# Tuning an antibody Fv against a bacterial cytoplasmic protein

The target was a bacterial cytoplasmic protein, or possibly one domain of it. Its site combined helices and loops bearing basic and aromatic side chains.

Target sequence: MYRQLSLFSEEDDEEQQERKEIDDIDLNPLFERLAQSKFRSSFYLNAKDQEYIRQKGWKKIEESTREIIAKRLAPAAIPNDGKQTPMRHGIFPPFIAQHATGCCCRNCLEKWHGIPKGKPLTMKEQIYITRVVMEWLHRQY

Starting Fv: VH: EVKLLESGPGLVAPSESLSITCTISGFSIKDHHVSWIRQPPGKGLEWLGVIFVNGNKAFNSLFKSRLSITRDNSKSQVFLEMDSLQTDDTAMYYCAKSGPPMTMDYWGQGTSVTVSS VL: EIVMTQSPKFMSTSIGDRVNITCKATQNVENDVTWYQQKPGQSPQALIFLADDRATGVPARFTGSGSGTDFTLTINNVKSEDLADYFCLQAEGEELTFGSGTKLEIK

Folding the sequences together gives this model.
Amino acid sequence: MYRQLSLFSEEDDEEQQERKEIDDIDLNPLFERLAQSKFRSSFYLNAKDQEYIRQKGWKKIEESTREIIAKRLAPAAIPNDGKQTPMRHGIFPPFIAQHATGCCCRNCLEKWHGIPKGKPLTMKEQIYITRVVMEWLHRQY
Amino acid sequence: EVKLLESGPGLVAPSESLSITCTISGFSIKDHHVSWIRQPPGKGLEWLGVIFVNGNKAFNSLFKSRLSITRDNSKSQVFLEMDSLQTDDTAMYYCAKSGPPMTMDYWGQGTSVTVSS
Amino acid sequence: EIVMTQSPKFMSTSIGDRVNITCKATQNVENDVTWYQQKPGQSPQALIFLADDRATGVPARFTGSGSGTDFTLTINNVKSEDLADYFCLQAEGEELTFGSGTKLEIK
Repeated sequence: MYRQLSLFSEEDDEEQQERKEIDDIDLNPLFERLAQSKFRSSFYLNAKDQEYIRQKGWKKIEESTREIIAKRLAPAAIPNDGKQTPMRHGIFPPFIAQHATGCCCRNCLEKWHGIPKGKPLTMKEQIYITRVVMEWLHRQY
Repeated sequence: EVKLLESGPGLVAPSESLSITCTISGFSIKDHHVSWIRQPPGKGLEWLGVIFVNGNKAFNSLFKSRLSITRDNSKSQVFLEMDSLQTDDTAMYYCAKSGPPMTMDYWGQGTSVTVSS
Repeated sequence: EIVMTQSPKFMSTSIGDRVNITCKATQNVENDVTWYQQKPGQSPQALIFLADDRATGVPARFTGSGSGTDFTLTINNVKSEDLADYFCLQAEGEELTFGSGTKLEIK
């Protein structure tokens, strides 16, 4: 009983704790900083992007965002970093959100979010980036 | 094919107002931002402002009190208004397509404006 | 305001030479730098987007490099048609600002 409960709760508790900590972060200061950049503030969702989100649903969008962050952004060394995230409308709205929030490359993550280059993103960092991307999408939708 | 064409008054007296029309074809001003830039004779380029796809505007702070940017989506036109012109406002005035990001990838040919009595 | 300090102001070069034009930003502008070419009597035309991404139709002898605050436009094997003014632009800040320009003359 005790060992069985301990095994099940440790992984769940650690991930749940990280998500709770991330969900409690006030993102308004970040979005206020981003609004001062003409590059970052120029991004928006057009009608095709909104239809994409409507058809896929928010749960699927978040799942796909987590997968893209883990695969394309999390590695310590990324070939052609800064060129792998499309800016084009109607394909995958989280790519636009990555550019709008400074989550499109490792240099941007360091500048806008204080996430150092040169090492893989931790799970906590990936949860944070996913939340930032999803928050921008919700504010634009 | 993307084209932008500026049309302005050519000559303006000091303290008067400037109005320039940018006529656009080959893209929709509902899908791309439009910026205004000027170039005084023999000098560099100065960004004046932008109208975003959602109709919001932003201006260079040095000119903000004197500038207005509007558009007419049905005519595919963007308008620049500038008040209280002085001789140092003499320049070539350009409109340009600005998409995400904010860079100008297509420019009009420009229209020359001379401020002189 | 982010100031883009461009150098040199003037450059005289020979056909076949290699030319470097630099821009230095007062703040980190990431890779959000565009290089423009303005031939005499013409409006500016984009050469390089995002510091190092050549615009469609631009010859491979034009290359861009740099990130953060220091940026370079390199013209290899200069040709007579490269006679122009060259400008950098940053769009990261609250306002877009251009470098002061470089006049390239062919000797």

Antibody residues are labelled HC (heavy chain) or LC (light chain) and numbered sequentially along each chain; unlabelled residues belong to the target. Each variant was built on the baseline, the best design so far. All structures and binding outcomes were computed, not measured.

## 1. HC Met102Pro

HC Met102, in CDR-H3, packed against Lys38 and Ser42. The binder with proline there was predicted to underperform the baseline, and no reliable pose emerged. Proline probably lacked methionine's reach and may have distorted the loop.

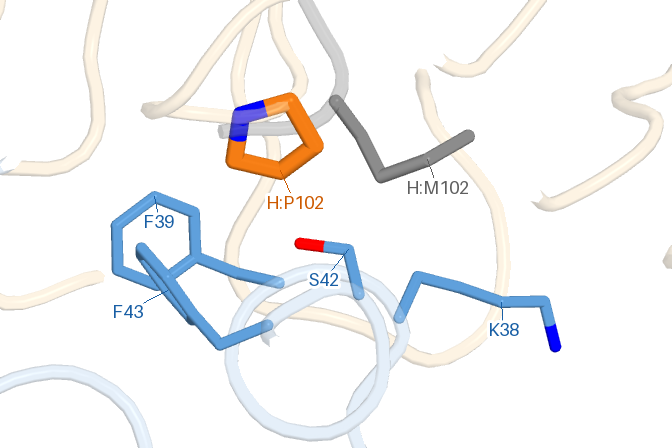
HC Met102Pro near Lys38, Phe39, Ser42 and Phe43, with the old side chain gray, the new one orange and target residues blue. Each close-up shows one of several predicted models, with close polar atoms joined by dashes; a bond that most other predictions lack is treated as absent in the text.

## 2. HC Ala58Ser, LC Ala91Leu and LC Glu92Asp

HC Ala58, in CDR-H2, touched Lys38. In CDR-L3, LC Ala91 hydrogen-bonded to Phe39 backbone to backbone, while LC Glu92 bonded to Ser37 through its backbone and formed a salt bridge with Lys111.

The mutations appeared to boost predicted binding greatly, and this variant became the baseline. HC Ser58 hydrogen-bonded to Lys38, LC Leu91 added packing on Phe39, and LC Asp92 kept its predecessor's contacts. HC Trp47 and HC Phe52 also met Lys38, and HC Pro101 met Phe43. A snugger fit around Lys38 and Phe39 plausibly helped, though no single mutation could be credited.

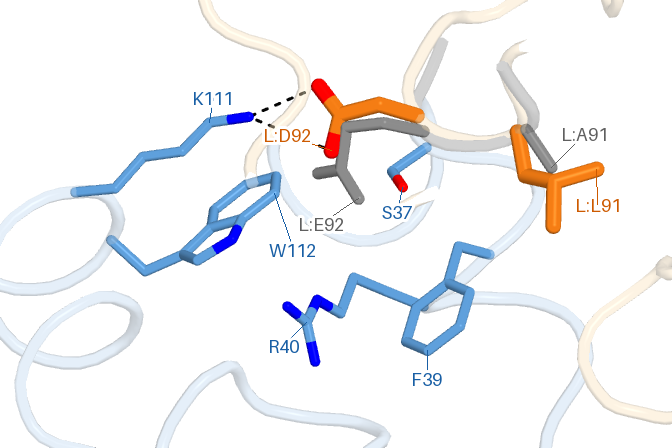
LC Glu92Asp and LC Ala91Leu with Ser37, Phe39, Arg40, Lys111 and Trp112.

## 3. LC Asp32Glu

LC Asp32, in CDR-L1, rested against Phe39. The predicted outcome for target engagement was a large improvement, and glutamate was carried forward. It kept the Phe39 contact and gained a salt bridge with Arg40, probably because its extra methylene brought the charge within reach.

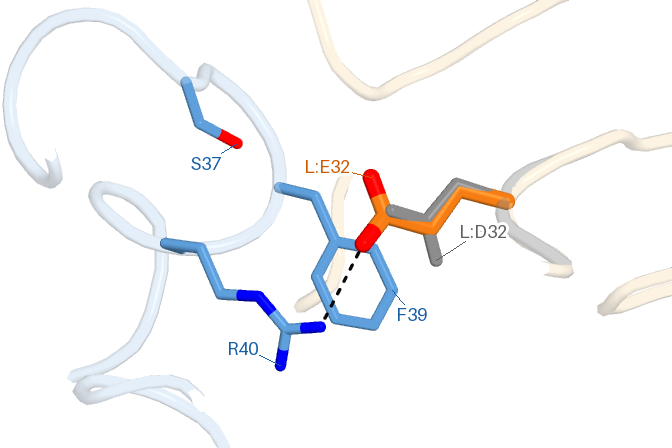
LC Asp32Glu beside Ser37, Phe39 and Arg40.

## 4. HC Phe52Gln, LC Val29Glu and LC Asp52Tyr

HC Phe52 packed against Lys38 and Ser42, LC Val29 grazed Lys111, and LC Asp52 formed a salt bridge with Lys83. Relative to the baseline, predicted binding deteriorated sharply, with no dependable pose. Removing an aromatic contact, charging a hydrophobic position or giving up the salt bridge could each have contributed.

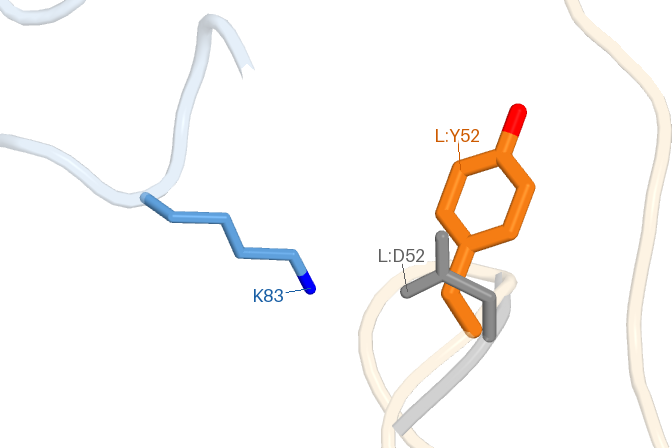
LC Asp52Tyr near Lys83, overlaid on the earlier design's pose.

## 5. LC Glu94Asp

LC Glu94, in CDR-L3, packed against Gln36 and used its backbone to hydrogen-bond with Gln36 and Lys38. The aspartate variant was predicted to roughly match the baseline and was not adopted. It kept those contacts and added a salt bridge with Lys38, which may have offered little over solvation by water.

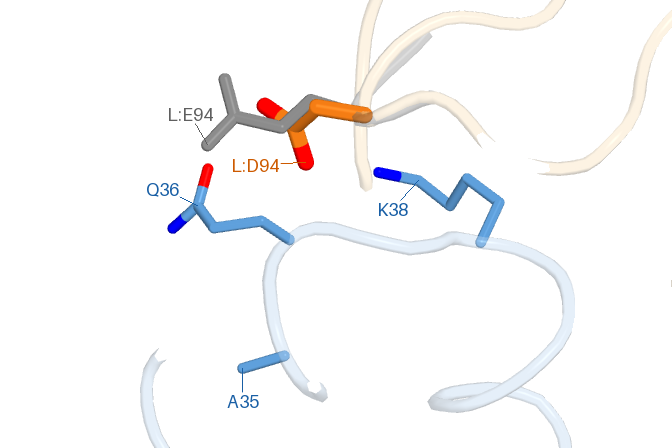
LC Glu94Asp with Ala35, Gln36 and Lys38.

## 6. HC Lys30Thr

HC Lys30, in CDR-H1, only brushed Tyr44. The mutation appeared neutral in the prediction, so the baseline stood. Threonine made equally marginal contact, suggesting that neither side chain contributed much.

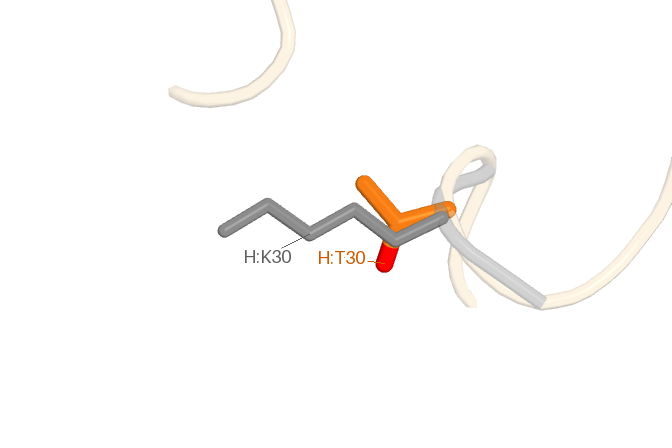
HC Lys30Thr, with no target residue close enough to be drawn.

## 7. LC Asn28Tyr, LC Leu91Gln and LC Glu94His

LC Asn28 made a backbone hydrogen bond to Lys111. LC Leu91 held Phe39, and LC Glu94 held Gln36 and Lys38. The computed outcome was a loss of engagement.

LC Tyr28 traded the hydrogen bond for packing, LC His94 stopped packing on Gln36, and LC Gln91 kept its contacts but set a polar group against Phe39. Any of these might have been costly.

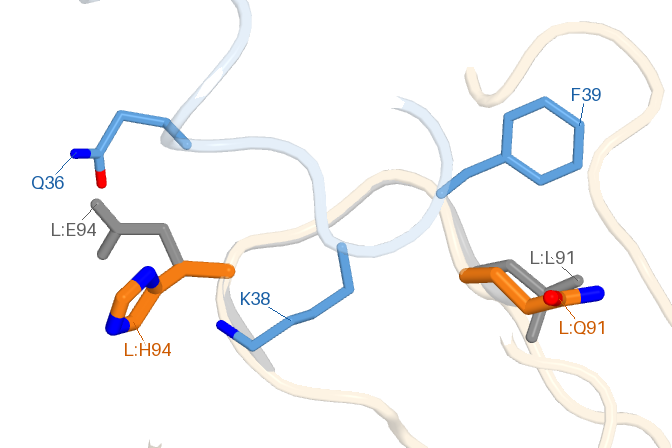
LC Glu94His and LC Leu91Gln with Gln36, Lys38 and Phe39.

## 8. LC Gly93Asp

LC Gly93, in CDR-L3, paired its backbone with that of Lys38. Predicted binding fell far below the baseline. The hydrogen bond survived and HC Pro101 gained contact with Met87, so the contacts did not explain the drop. The loop may have needed a conformation that favors glycine.

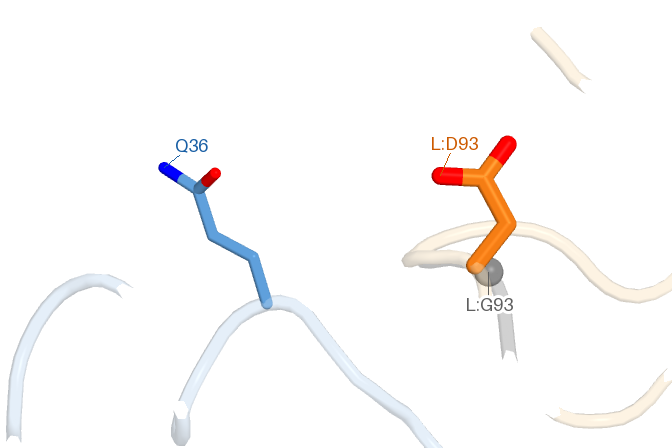
LC Gly93Asp beside Gln36.

## 9. HC Pro100Val, LC Asp52Ser and LC Glu94Gln

HC Pro100, in CDR-H3, lay against Ser42, Phe43 and Tyr44. LC Asp52 paired with Lys83, and LC Glu94 held Gln36 and Lys38. This variant was predicted to bind less well than the baseline.

HC Val100 touched Met87 instead, LC Ser52 made only a hydrogen bond to Lys83, and LC Gln94 preserved its contacts. HC His33 lost packing on Ser42, as did HC Phe52 on Lys38. Looser packing and the missing charge pair were both plausible causes.

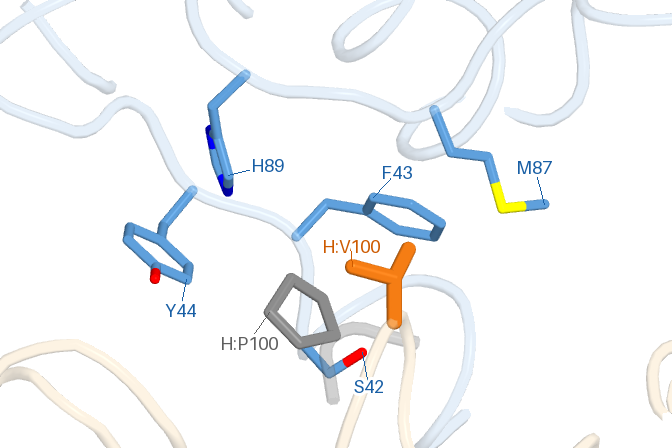
HC Pro100Val with Ser42, Phe43, Tyr44, Met87 and His89.

## 10. HC Pro100Lys, LC Glu32Asp and LC Gly93Ala

HC Pro100 covered Ser42 through Tyr44, LC Glu32 engaged Phe39 and Arg40, and LC Gly93 bonded to Lys38. Together, the mutations appeared to compromise predicted binding severely, leaving no trustworthy pose. Reverting LC Glu32 undid an earlier gain, but its share could not be separated from the others.

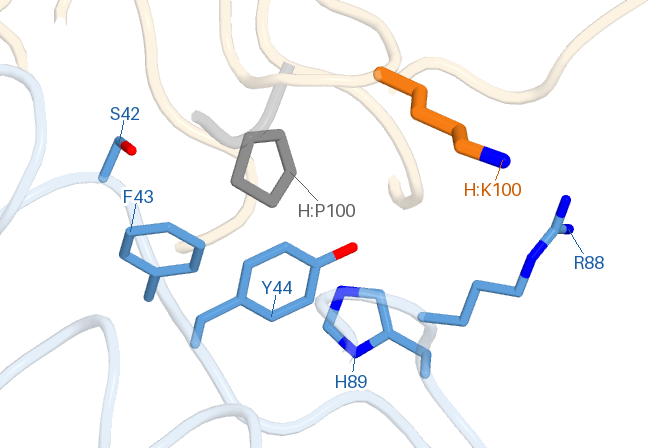
HC Pro100Lys near Ser42, Phe43, Tyr44, Arg88 and His89, overlaid on the earlier design's pose.

## 11. LC Val29Asp

LC Val29, in CDR-L1, made only glancing contact with Lys111. The modelled outcome was a large loss. Aspartate found no stable partner, and heavy-chain packing on Lys38 and Ser42 was partly lost, despite new contacts elsewhere. Valine probably supported the loop from within, a role poorly suited to an acid.

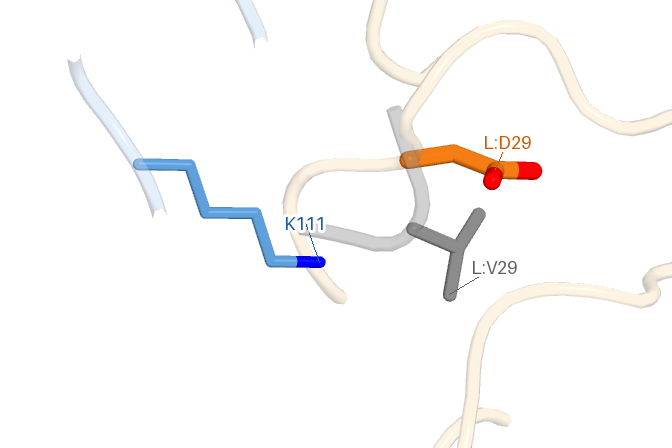
LC Val29Asp near Lys111.

## 12. LC Gly93Pro

LC Gly93 supplied a main-chain hydrogen bond to Lys38. With proline, predicted binding deteriorated steeply and no credible pose was found. Proline restricts the backbone and lacks an amide hydrogen, either of which could have disrupted this pairing.

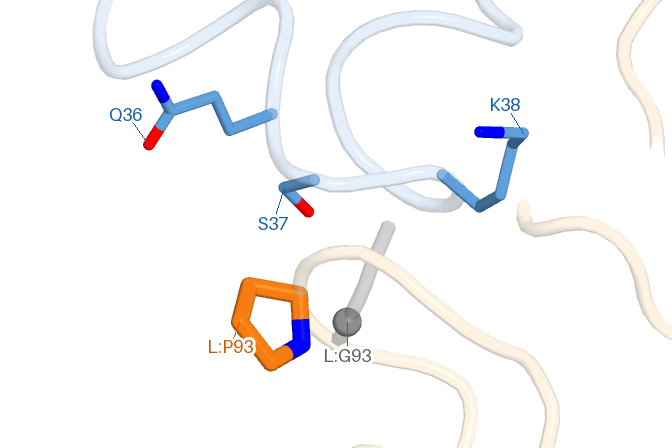
LC Gly93Pro near Gln36, Ser37 and Lys38, overlaid on the earlier design's pose.

## 13. LC Glu32Tyr

LC Glu32 packed against Phe39 and paired with Arg40. The tyrosine variant was predicted to fall far short of the baseline. Its side chain touched Phe39, Arg40 and Cys108 and hydrogen-bonded to Arg40, but the salt bridge was gone and heavy-chain packing shifted. Added bulk apparently could not replace a well-placed charge.

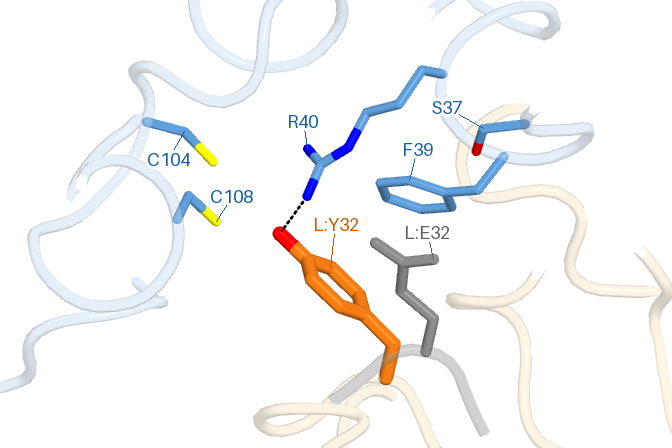
LC Glu32Tyr with Ser37, Phe39, Arg40, Cys104 and Cys108.

## 14. LC Gly93Ala

LC Gly93 lay backbone to backbone with Lys38. Alanine alone appeared to weaken predicted binding greatly, although the hydrogen bond remained. As with aspartate and proline, the likeliest explanation was that a side chain crowded or strained the loop.

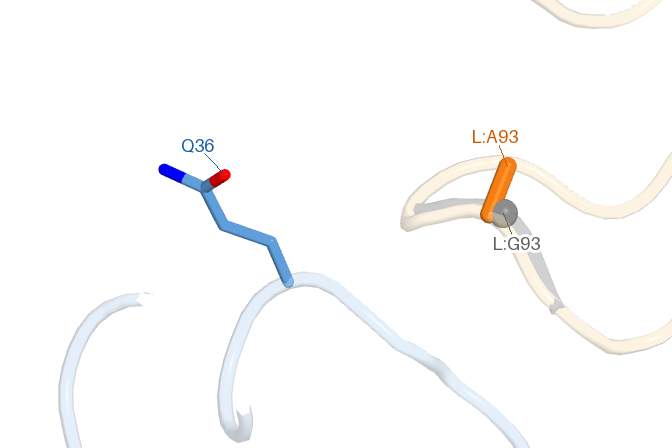
LC Gly93Ala beside Gln36.

## 15. LC Glu30Asn

LC Glu30, in CDR-L1, formed salt bridges with Arg40 and Lys111, packed against Lys111 and hydrogen-bonded to Trp112. The predicted outcome was an improvement, and this variant became the baseline.

Asparagine kept only the Lys111 packing, so the contacts did not account for the gain. With LC Glu32 and LC Asp92 already serving those basic residues, removing an acid may have eased repulsion.

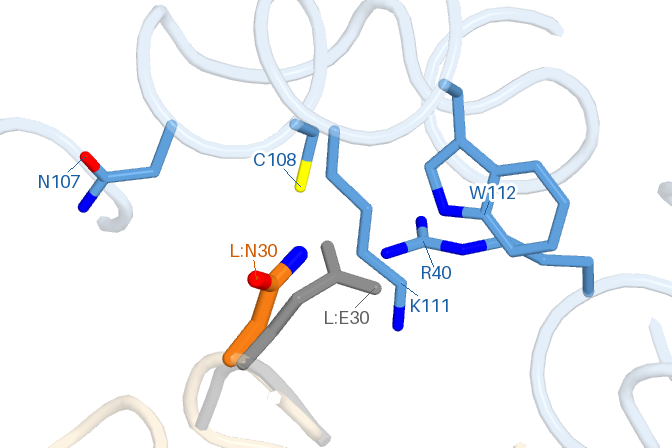
LC Glu30Asn with Arg40, Asn107, Cys108, Lys111 and Trp112.

## 16. HC Lys30Ile, HC Pro100Arg and LC Glu32Trp

HC Lys30 skimmed Tyr44, HC Pro100 lay against Ser42 through Tyr44, and LC Glu32 engaged Phe39 and Arg40. Predicted binding dropped far below the baseline.

HC Ile30 made no consistent contact, and HC Arg100 moved to Met87, Arg88 and His89. LC Trp32 touched Phe39, Met87 and His99 but lost Arg40. These new contacts apparently did not compensate for those given up, though no mutation was isolated.

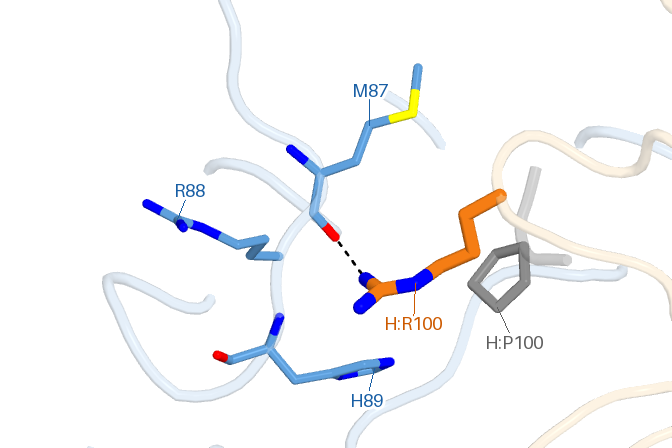
HC Pro100Arg with Met87, Arg88 and His89, with the old binder overlaid on the new pose.

## What the predictions favored

The best design was variant 15, carrying HC Ala58Ser with LC Glu30Asn, Asp32Glu, Ala91Leu and Glu92Asp. It was predicted to bind far better than the starting Fv, with a confidently modelled interface.

Final Fv: VH: EVKLLESGPGLVAPSESLSITCTISGFSIKDHHVSWIRQPPGKGLEWLGVIFVNGNKSFNSLFKSRLSITRDNSKSQVFLEMDSLQTDDTAMYYCAKSGPPMTMDYWGQGTSVTVSS VL: EIVMTQSPKFMSTSIGDRVNITCKATQNVNNEVTWYQQKPGQSPQALIFLADDRATGVPARFTGSGSGTDFTLTINNVKSEDLADYFCLQLDGEELTFGSGTKLEIK

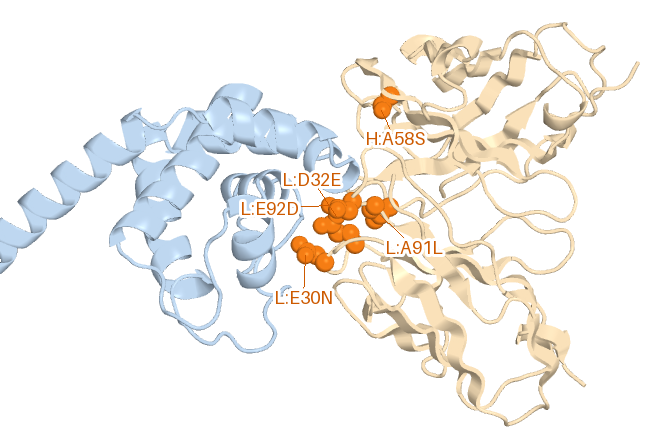
The final complex, with the target pale blue, the binder pale orange and side chains that differ from the start as orange spheres.

The predictions favored a CDR-L3 backbone hydrogen-bonded along Gln36 through Phe39, with glycine at LC 93. In the best design, LC Leu91 and HC Pro101 packed against Phe39, HC Ser58 and HC Met102 flanked Lys38, and HC His33 and HC Pro100 covered the Ser42 to Tyr44 stretch.

Acids were favored selectively. Glutamate at LC 32 reached Arg40, while aspartates at LC 92 and LC 52 met Lys111 and Lys83, although those two were never tested alone. Neutral asparagine was preferred at LC 30, and LC 94 accepted either acid.

The predictions argued against side chains at LC 93, an acid at LC 29, aromatic bulk at LC 32 and proline at HC 102. Replacing HC Pro100 also looked unfavorable, though it was only tried alongside other mutations.